Target, the Obg domain of the GTPase Obg from Acinetobacter baumannii: MRFVDEAVITVEAGDGGNGVASFRREKFVPFGGPDGGDGGRGGSIYIQADDDTSTLVDYRYTRKFRAERGKNGAGANCTGRGGEDVVLKVPVGTTIVDTDSGDIIGDLVEDGQRVMVASGGEGGLGNTHFKSSTNRAPRKCTTGTKGEFREIRLELKVL

Starting binder, a 67-residue minibinder: QDEEELENLEDDLADAQDAVFAMIDEEMEAAENGEGDDDVLEAYYAMYYYLESQMDDVIARLRRLRQ

Structure prediction before any mutation:
Amino acid sequence: MRFVDEAVITVEAGDGGNGVASFRREKFVPFGGPDGGDGGRGGSIYIQADDDTSTLVDYRYTRKFRAERGKNGAGANCTGRGGEDVVLKVPVGTTIVDTDSGDIIGDLVEDGQRVMVASGGEGGLGNTHFKSSTNRAPRKCTTGTKGEFREIRLELKVL
Amino acid sequence: QDEEELENLEDDLADAQDAVFAMIDEEMEAAENGEGDDDVLEAYYAMYYYLESQMDDVIARLRRLRQ
């Protein structure tokens, strides 16, 4: 019996959450000091070798994998929660190749060995981050960055 | 199938939040120049946080589907 020798999948790490511009609100005070929190980091995608996995066949059926986005920041200095990571299991002996560049991302030769294949986006900065002596009520904030998106090839050596 | 529909909704909510975020940024810039409208800005923030609450629900539903 022969195992599937390769599969092509897409992996999409989560985007980082946005920072927010927020101000403490009080009657008769147009803008209080900044209190906007940062966005959370997006979830990353890893591939991990697993002795109990013997084929790549599941990856012919399910070919798209997506990690959770980070949560946006909120007022009252609330930083957004990070997105959950995804771990994909493959057989020991699996090589991971980026299909666009041809680069080898990883070569998983031992049980439990893992590699990040898509990095989650960074959270954006809330306006509290931009407070300064010359700008005590900044309205600037930044968006989160996009998570990595990759098409990868999983290659299992066939006897 | 339900997972794909929720992922599409997640994307739509993110796009909507980005659009509202851009409107907030423009209104805050106008306010800095003495031309803003606080009621409009407050409405945009209400919309932004409403979309965030919808996003929280989508993520919770995705988590339940995935385990």

The binder lays two helices against a site made mostly of loops. The target offers basic side chains (R66, R69, K71, R81, R139), acidic ones (E68, E84), the amides N18 and N72, and a largely nonpolar patch (V20, A21, F23, C141). All structures and outcomes here are computed predictions, plausible but untested by experiment.

Mutations are always in the binder. Each round is compared with the baseline, the best design so far, and its mutations carry forward only if they improve on it.

## Round 1: R66T

Is R66T predicted to weaken or strengthen the binder's grip?

Result: It weakens the predicted grip. The binder's R66, on helix 2, only grazes the target's own R66. With threonine, the model finds no reliable binding arrangement, a loss that so faint a contact does not explain.

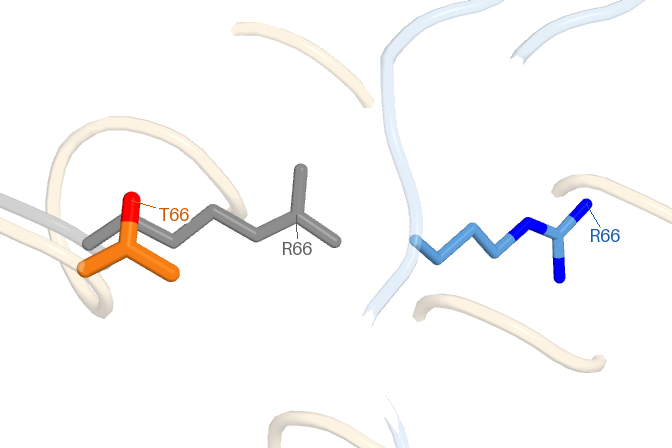
R66T beside target R66, with the old side chain in gray, the new one in orange and target residues in blue. Only one of the repeated predictions is pictured each time, with dashes for its possible hydrogen bonds; a bond that most other predictions lack is treated as absent in the text.

## Round 2: Y45H

If the Y45H variant were built, would it outbind the baseline?

Result: Probably not; they are predicted to be even. Y45, on helix 2, rests against target A21 and hydrogen-bonds to its backbone. The shorter histidine hardly reaches A21, which suggests that this hydrogen bond is dispensable.

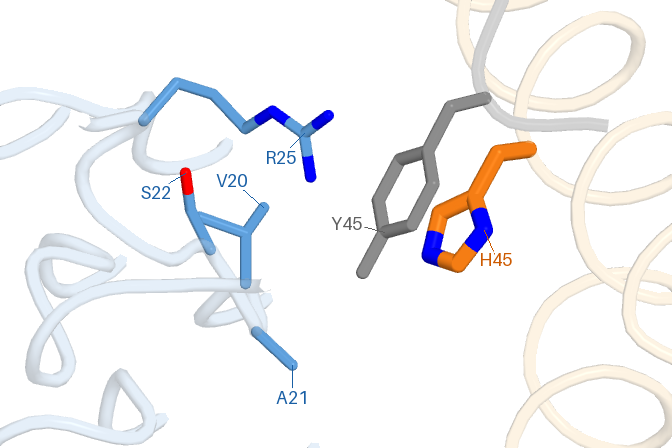
Y45H with target V20, A21, S22 and R25.

## Round 3: D25K

Does D25K make the binder stickier in the model?

Result: Yes, it is predicted to be stickier, and K25 joins the baseline. On helix 1, the aspartate brushes target R139, while the lysine brushes target C141 and T143. Elsewhere, binder Y48 gains packing against target N72. The benefit may be indirect, since the lysine's own contacts hardly account for it.

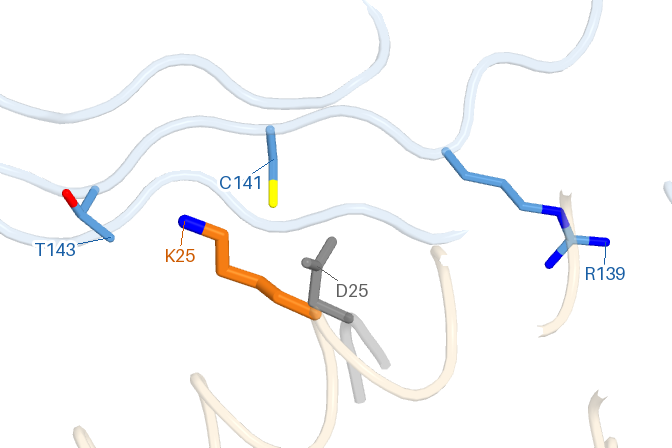
D25K with target R139, C141 and T143.

## Round 4: E52R

What does E52R do to the modelled grip?

Result: It weakens it greatly. E52, on helix 2, lies against target K71 and N72, hydrogen-bonding to the side chain and backbone of N72. The arginine variant has no dependable docked position. A bulky positive group probably suits neither those hydrogen bonds nor the neighboring lysine.

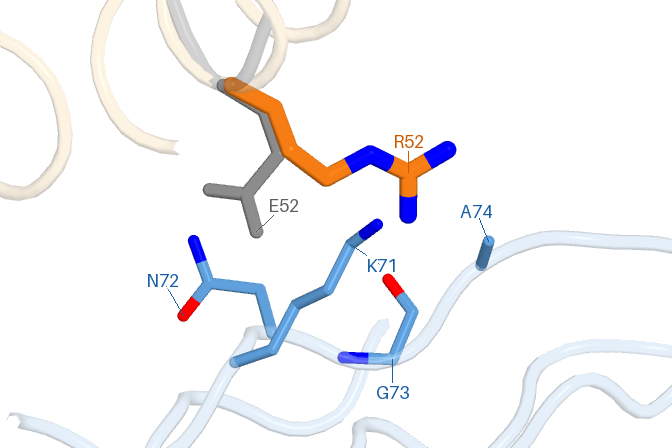
E52R, laid onto the earlier design's pose, with target K71, N72, G73 and A74.

## Round 5: D11Q

Would a D11Q variant be expected to beat the baseline?

Result: Probably not; it is predicted to fall far short. D11, on helix 1, forms a salt bridge with target R66. With glutamine, the binder cannot be placed with confidence. An amide can hydrogen-bond but carries no charge, so the charge pairing appears important.

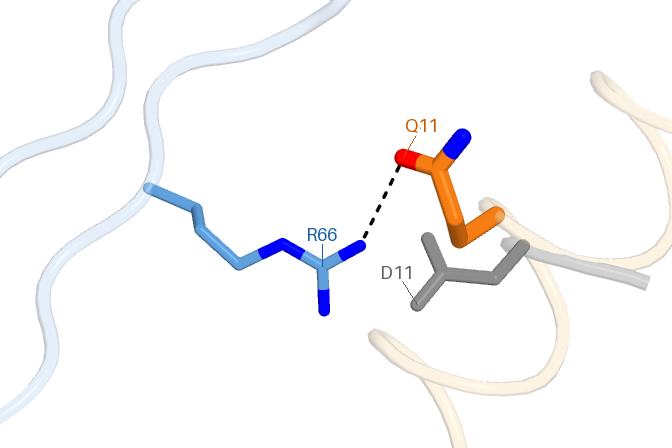
D11Q with target R66.

## Round 6: M28D

Is the binder predicted to be stickier with M28D?

Result: No, less sticky. M28, on helix 1, nestles against target A21 and R139, whereas the aspartate variant yields no trustworthy complex. Despite the nearby arginine, this spot seems to need nonpolar bulk more than a short acid.

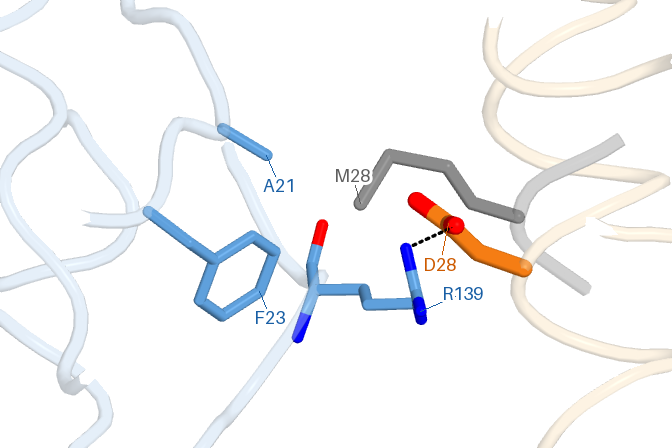
M28D with target A21, F23 and R139.

## Round 7: E32V

Does E32V loosen or tighten the predicted grip?

Result: Neither; it is essentially unchanged. Glutamate and valine both lean on target R139 from helix 1. Arginine has a hydrocarbon stem as well as a charged tip, which may let either side chain serve.

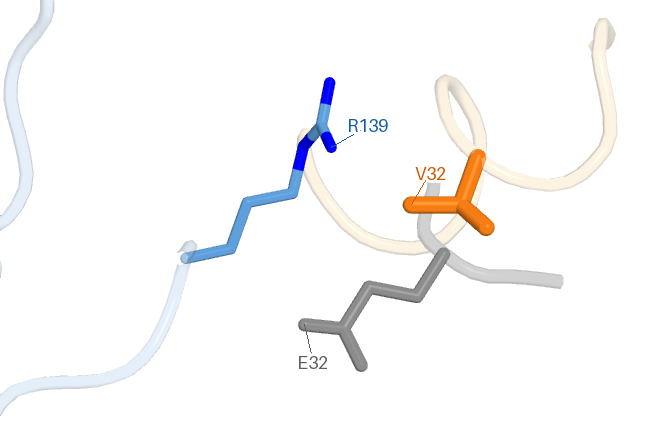
E32V with target R139.

## Round 8: E7W

Suppose E7W were made: would it bind better than the baseline?

Result: Most likely yes, by prediction, and W7 is carried forward. Near the start of helix 1, glutamate lies against target R66 alone, while tryptophan spans R66, A67 and E68. Binder F21 also gains contact with target A21.

The broad ring seems to outweigh several losses: binder E10's salt bridge to target R66, M28's packing on target A21, and Y48's hydrogen bond to target N72.

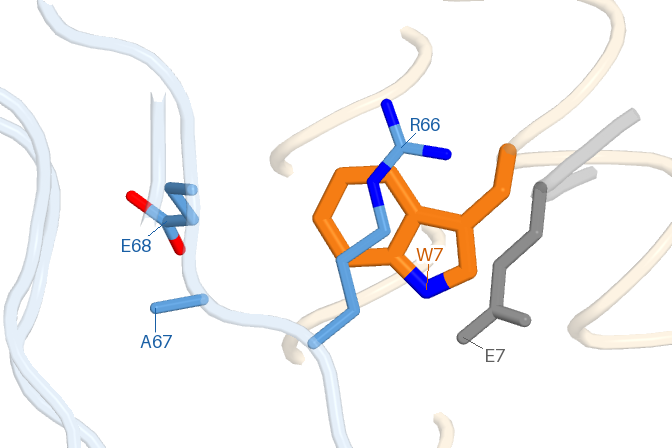
E7W with target R66, A67 and E68.

## Round 9: F21Y

Does F21Y make the modelled binder stickier?

Result: No, it is about equally sticky. F21, on helix 1, covers target V20, A21 and C141. Tyrosine keeps C141 but trades the other packing for a hydrogen bond to the A21 backbone, while binder Y48 gains packing and a hydrogen bond with target N72. The exchanges appear to balance.

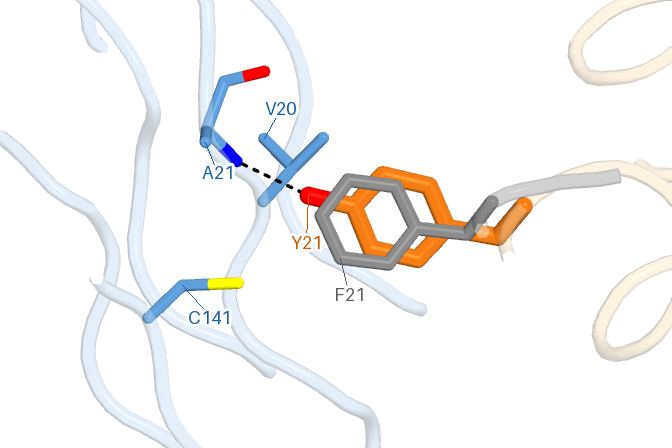
F21Y with target V20, A21 and C141.

## Round 10: E52D and I59Q

Together, do E52D and I59Q weaken or strengthen the predicted grip?

Result: They strengthen it greatly, and both enter the baseline. On helix 2, D52 keeps the glutamate's salt bridge to target K71, though not its packing. Q59 rests on target E68 as isoleucine does, and its amide adds hydrogen bonds to target R81 and the R69 backbone.

On helix 1, E10 regains its salt bridge to target R66 and bonds to the R69 backbone, while A14 settles against R69. This richer network plausibly explains the gain, but neither mutation can be credited alone.

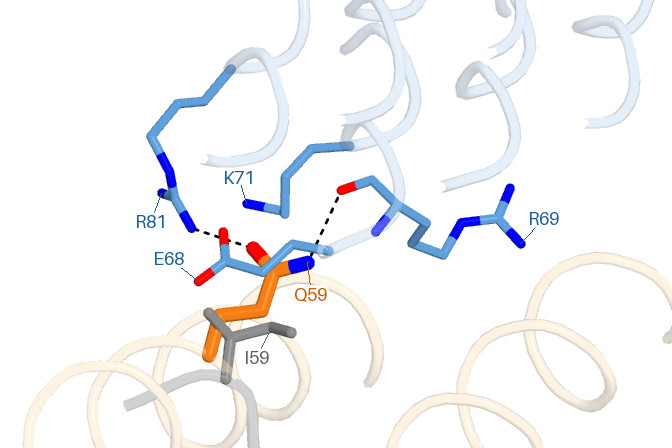
I59Q with target E68, R69, K71 and R81.

## Round 11: Y49F

If built, would Y49F outdo the baseline?

Result: Probably not; its predicted binding falls short. Both rings sit against target A74 from helix 2, but only tyrosine has a hydroxyl to bond with the target's G75 backbone. Losing that bond is the likely cost.

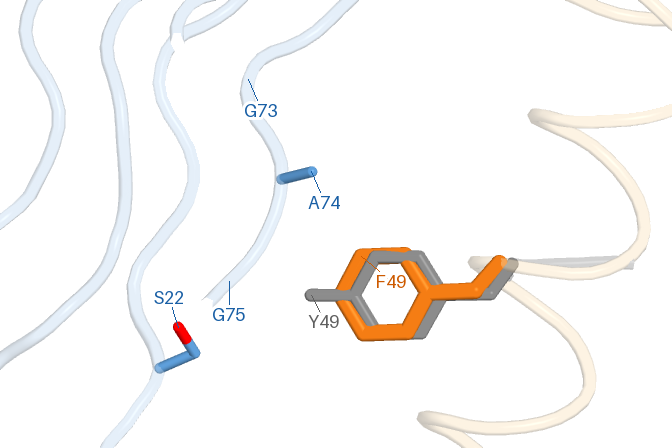
Y49F with target S22, G73, A74 and G75.

## Round 12: E42D

Is E42D expected to make the binder stickier?

Result: No, predicted stickiness is about the same. E42, on helix 2, has no lasting contact with the target, while aspartate forms a salt bridge with target R25. Water may compete for this pair at the edge of the site, leaving little net benefit.

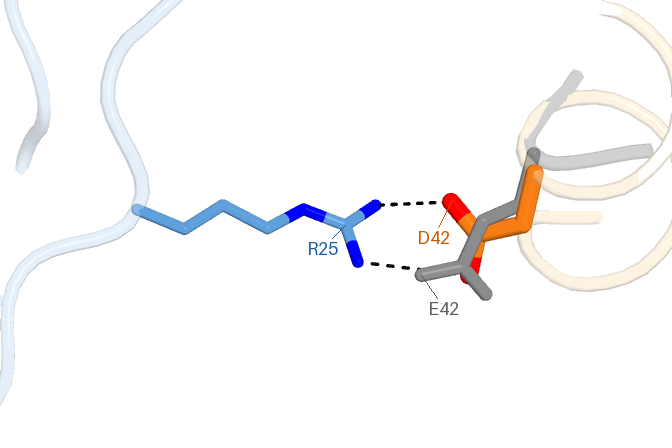
E42D with target R25.

## Round 13: E10M

Which way does E10M move the computed grip?

Result: It weakens it sharply. From helix 1, E10 pairs with target R66, lies against R69 and hydrogen-bonds to the R69 backbone. Uncharged methionine holds none of these contacts.

Binder W7 also loses target A67 and E68, and A14 loses target R69. New packing of binder F21 on target N18 and M28 on target A21 does not compensate. The acid seems to secure this whole end of the helix.

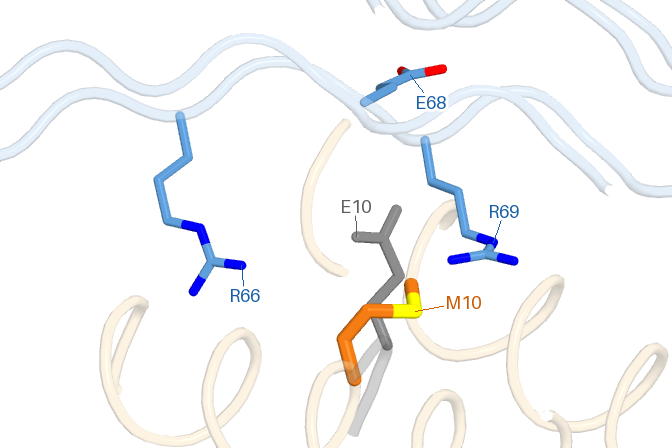
E10M with target R66, E68 and R69.

## Round 14: A31L and E32N

Would a variant with A31L and E32N bind better than the baseline?

Result: Probably not; it is predicted to be far weaker. On helix 1, leucine reaches target R139, where alanine has no stable contact. Asparagine swaps E32's packing and salt bridge with R139 for a hydrogen bond to its backbone.

Binder F21 gains target N18 and T143, and M28 gains target A21. Farther away, W7 loses target E68, A14 loses target R69, and E10 loses its bond to the R69 backbone. Gains at one end may cost contact at the other, though the two mutations' roles cannot be separated.

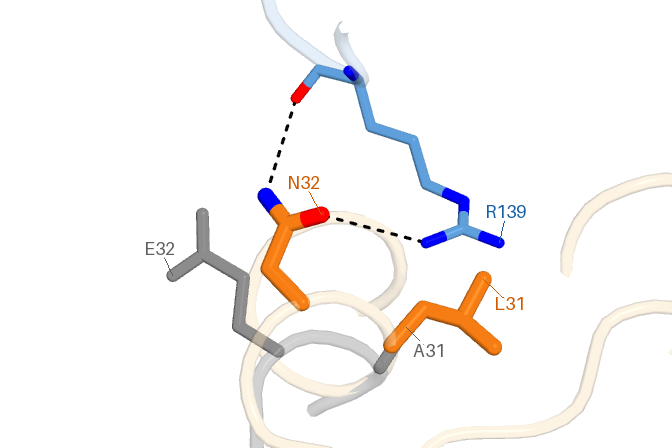
A31L and E32N with target R139, the old binder laid onto the new pose.

## Round 15: F21Y and A31L

Do F21Y and A31L make the binder stickier in the model?

Result: No, it is predicted to be less sticky. Y21 keeps target C141 but gives up V20 and A21, this time without a backbone hydrogen bond. L31, like alanine, finds no lasting partner. Binder E10 and M55 lose packing on target R69, and Y45 loses target S22.

F21Y alone is neutral in round 9, which casts suspicion on leucine, but the baseline has since changed, so the blame is uncertain.

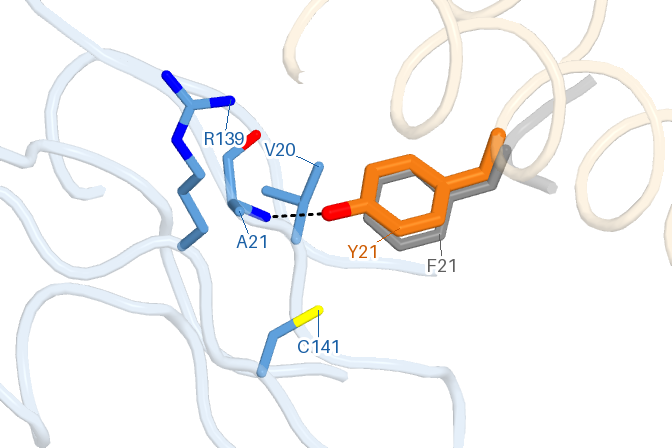
F21Y with target V20, A21, R139 and C141.

## Round 16: M28L

Does M28L weaken or strengthen the expected grip?

Result: Neither; it barely changes. Methionine lies against target F23 and R139, and leucine against target F23 and F31. Binder Q17 gains packing on target N72, while E10 loses its salt bridge to target R66 and E32 its packing on target R139. Set beside M28D, this suggests that nonpolar character matters more than exact shape.

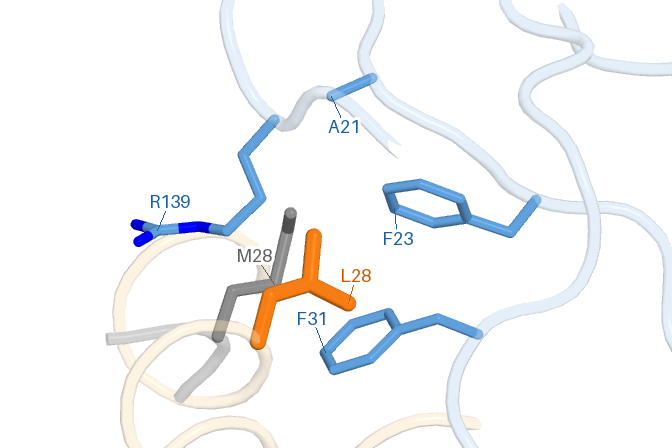
M28L with target A21, F23, F31 and R139.

## Round 17: D18Q

Assuming D18Q were built, would it beat the baseline?

Result: Probably not; predicted binding is much poorer. D18, on helix 1, hydrogen-bonds to target N18, whereas the longer, neutral glutamine only skims target N18 and T143.

The binder shifts: W7 leaves target A67 and E68 for K64 and F65, E4 pairs with target K64, and E10 loses its bond to the target's R69 backbone. The short acid may hold the helix in register.

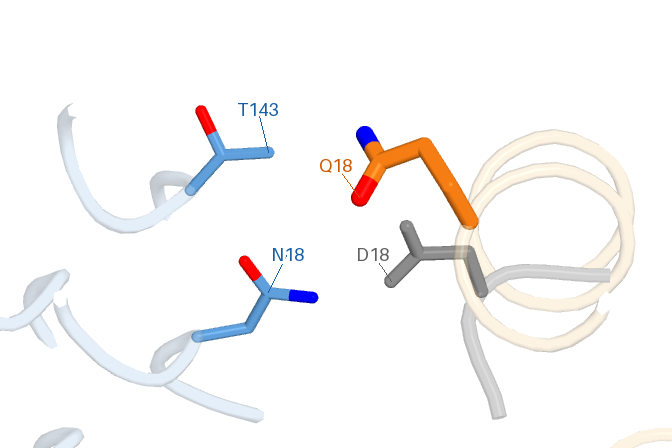
D18Q with target N18 and T143.

## What the target wants

The best design comes from round 10 and carries E7W, D25K, E52D and I59Q. It is predicted to bind far better than the start, with a confidently modelled interface.

Final binder: QDEEELWNLEDDLADAQDAVFAMIKEEMEAAENGEGDDDVLEAYYAMYYYLDSQMDDVQARLRRLRQ

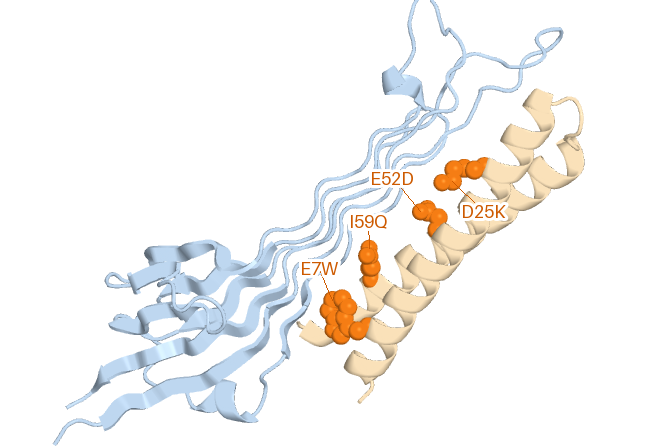
The whole final complex, with the target in pale blue, the binder in pale orange and side chains that differ from the start as orange spheres.

On helix 1, the predictions favor a broad aromatic at 7 across target R66 to E68, acids at 10 and 11 facing target R66, and aspartate at 18 for target N18. They favor an aromatic at 21 against target C141 and a sizeable nonpolar side chain at 28 against target F23. Lysine beats aspartate at 25, for unclear reasons.

On helix 2, they favor tyrosine at 49 for the target's G75 backbone, and aspartate at 52, facing target K71, together with glutamine at 59, linking target R69 and R81. Arginine is preferred to threonine at 66. Binder Q17 and Y48 bond to target N72, D56 pairs with target K71 and R81, and R63 with target E68 and E84, but these positions remain untested.

The predictions tolerate valine at 32, aspartate at 42 and histidine at 45. They argue against neutral replacements for the acids at 10, 11 and 18, arginine at 52, aspartate at 28, phenylalanine at 49, and either tested pairing with leucine at 31.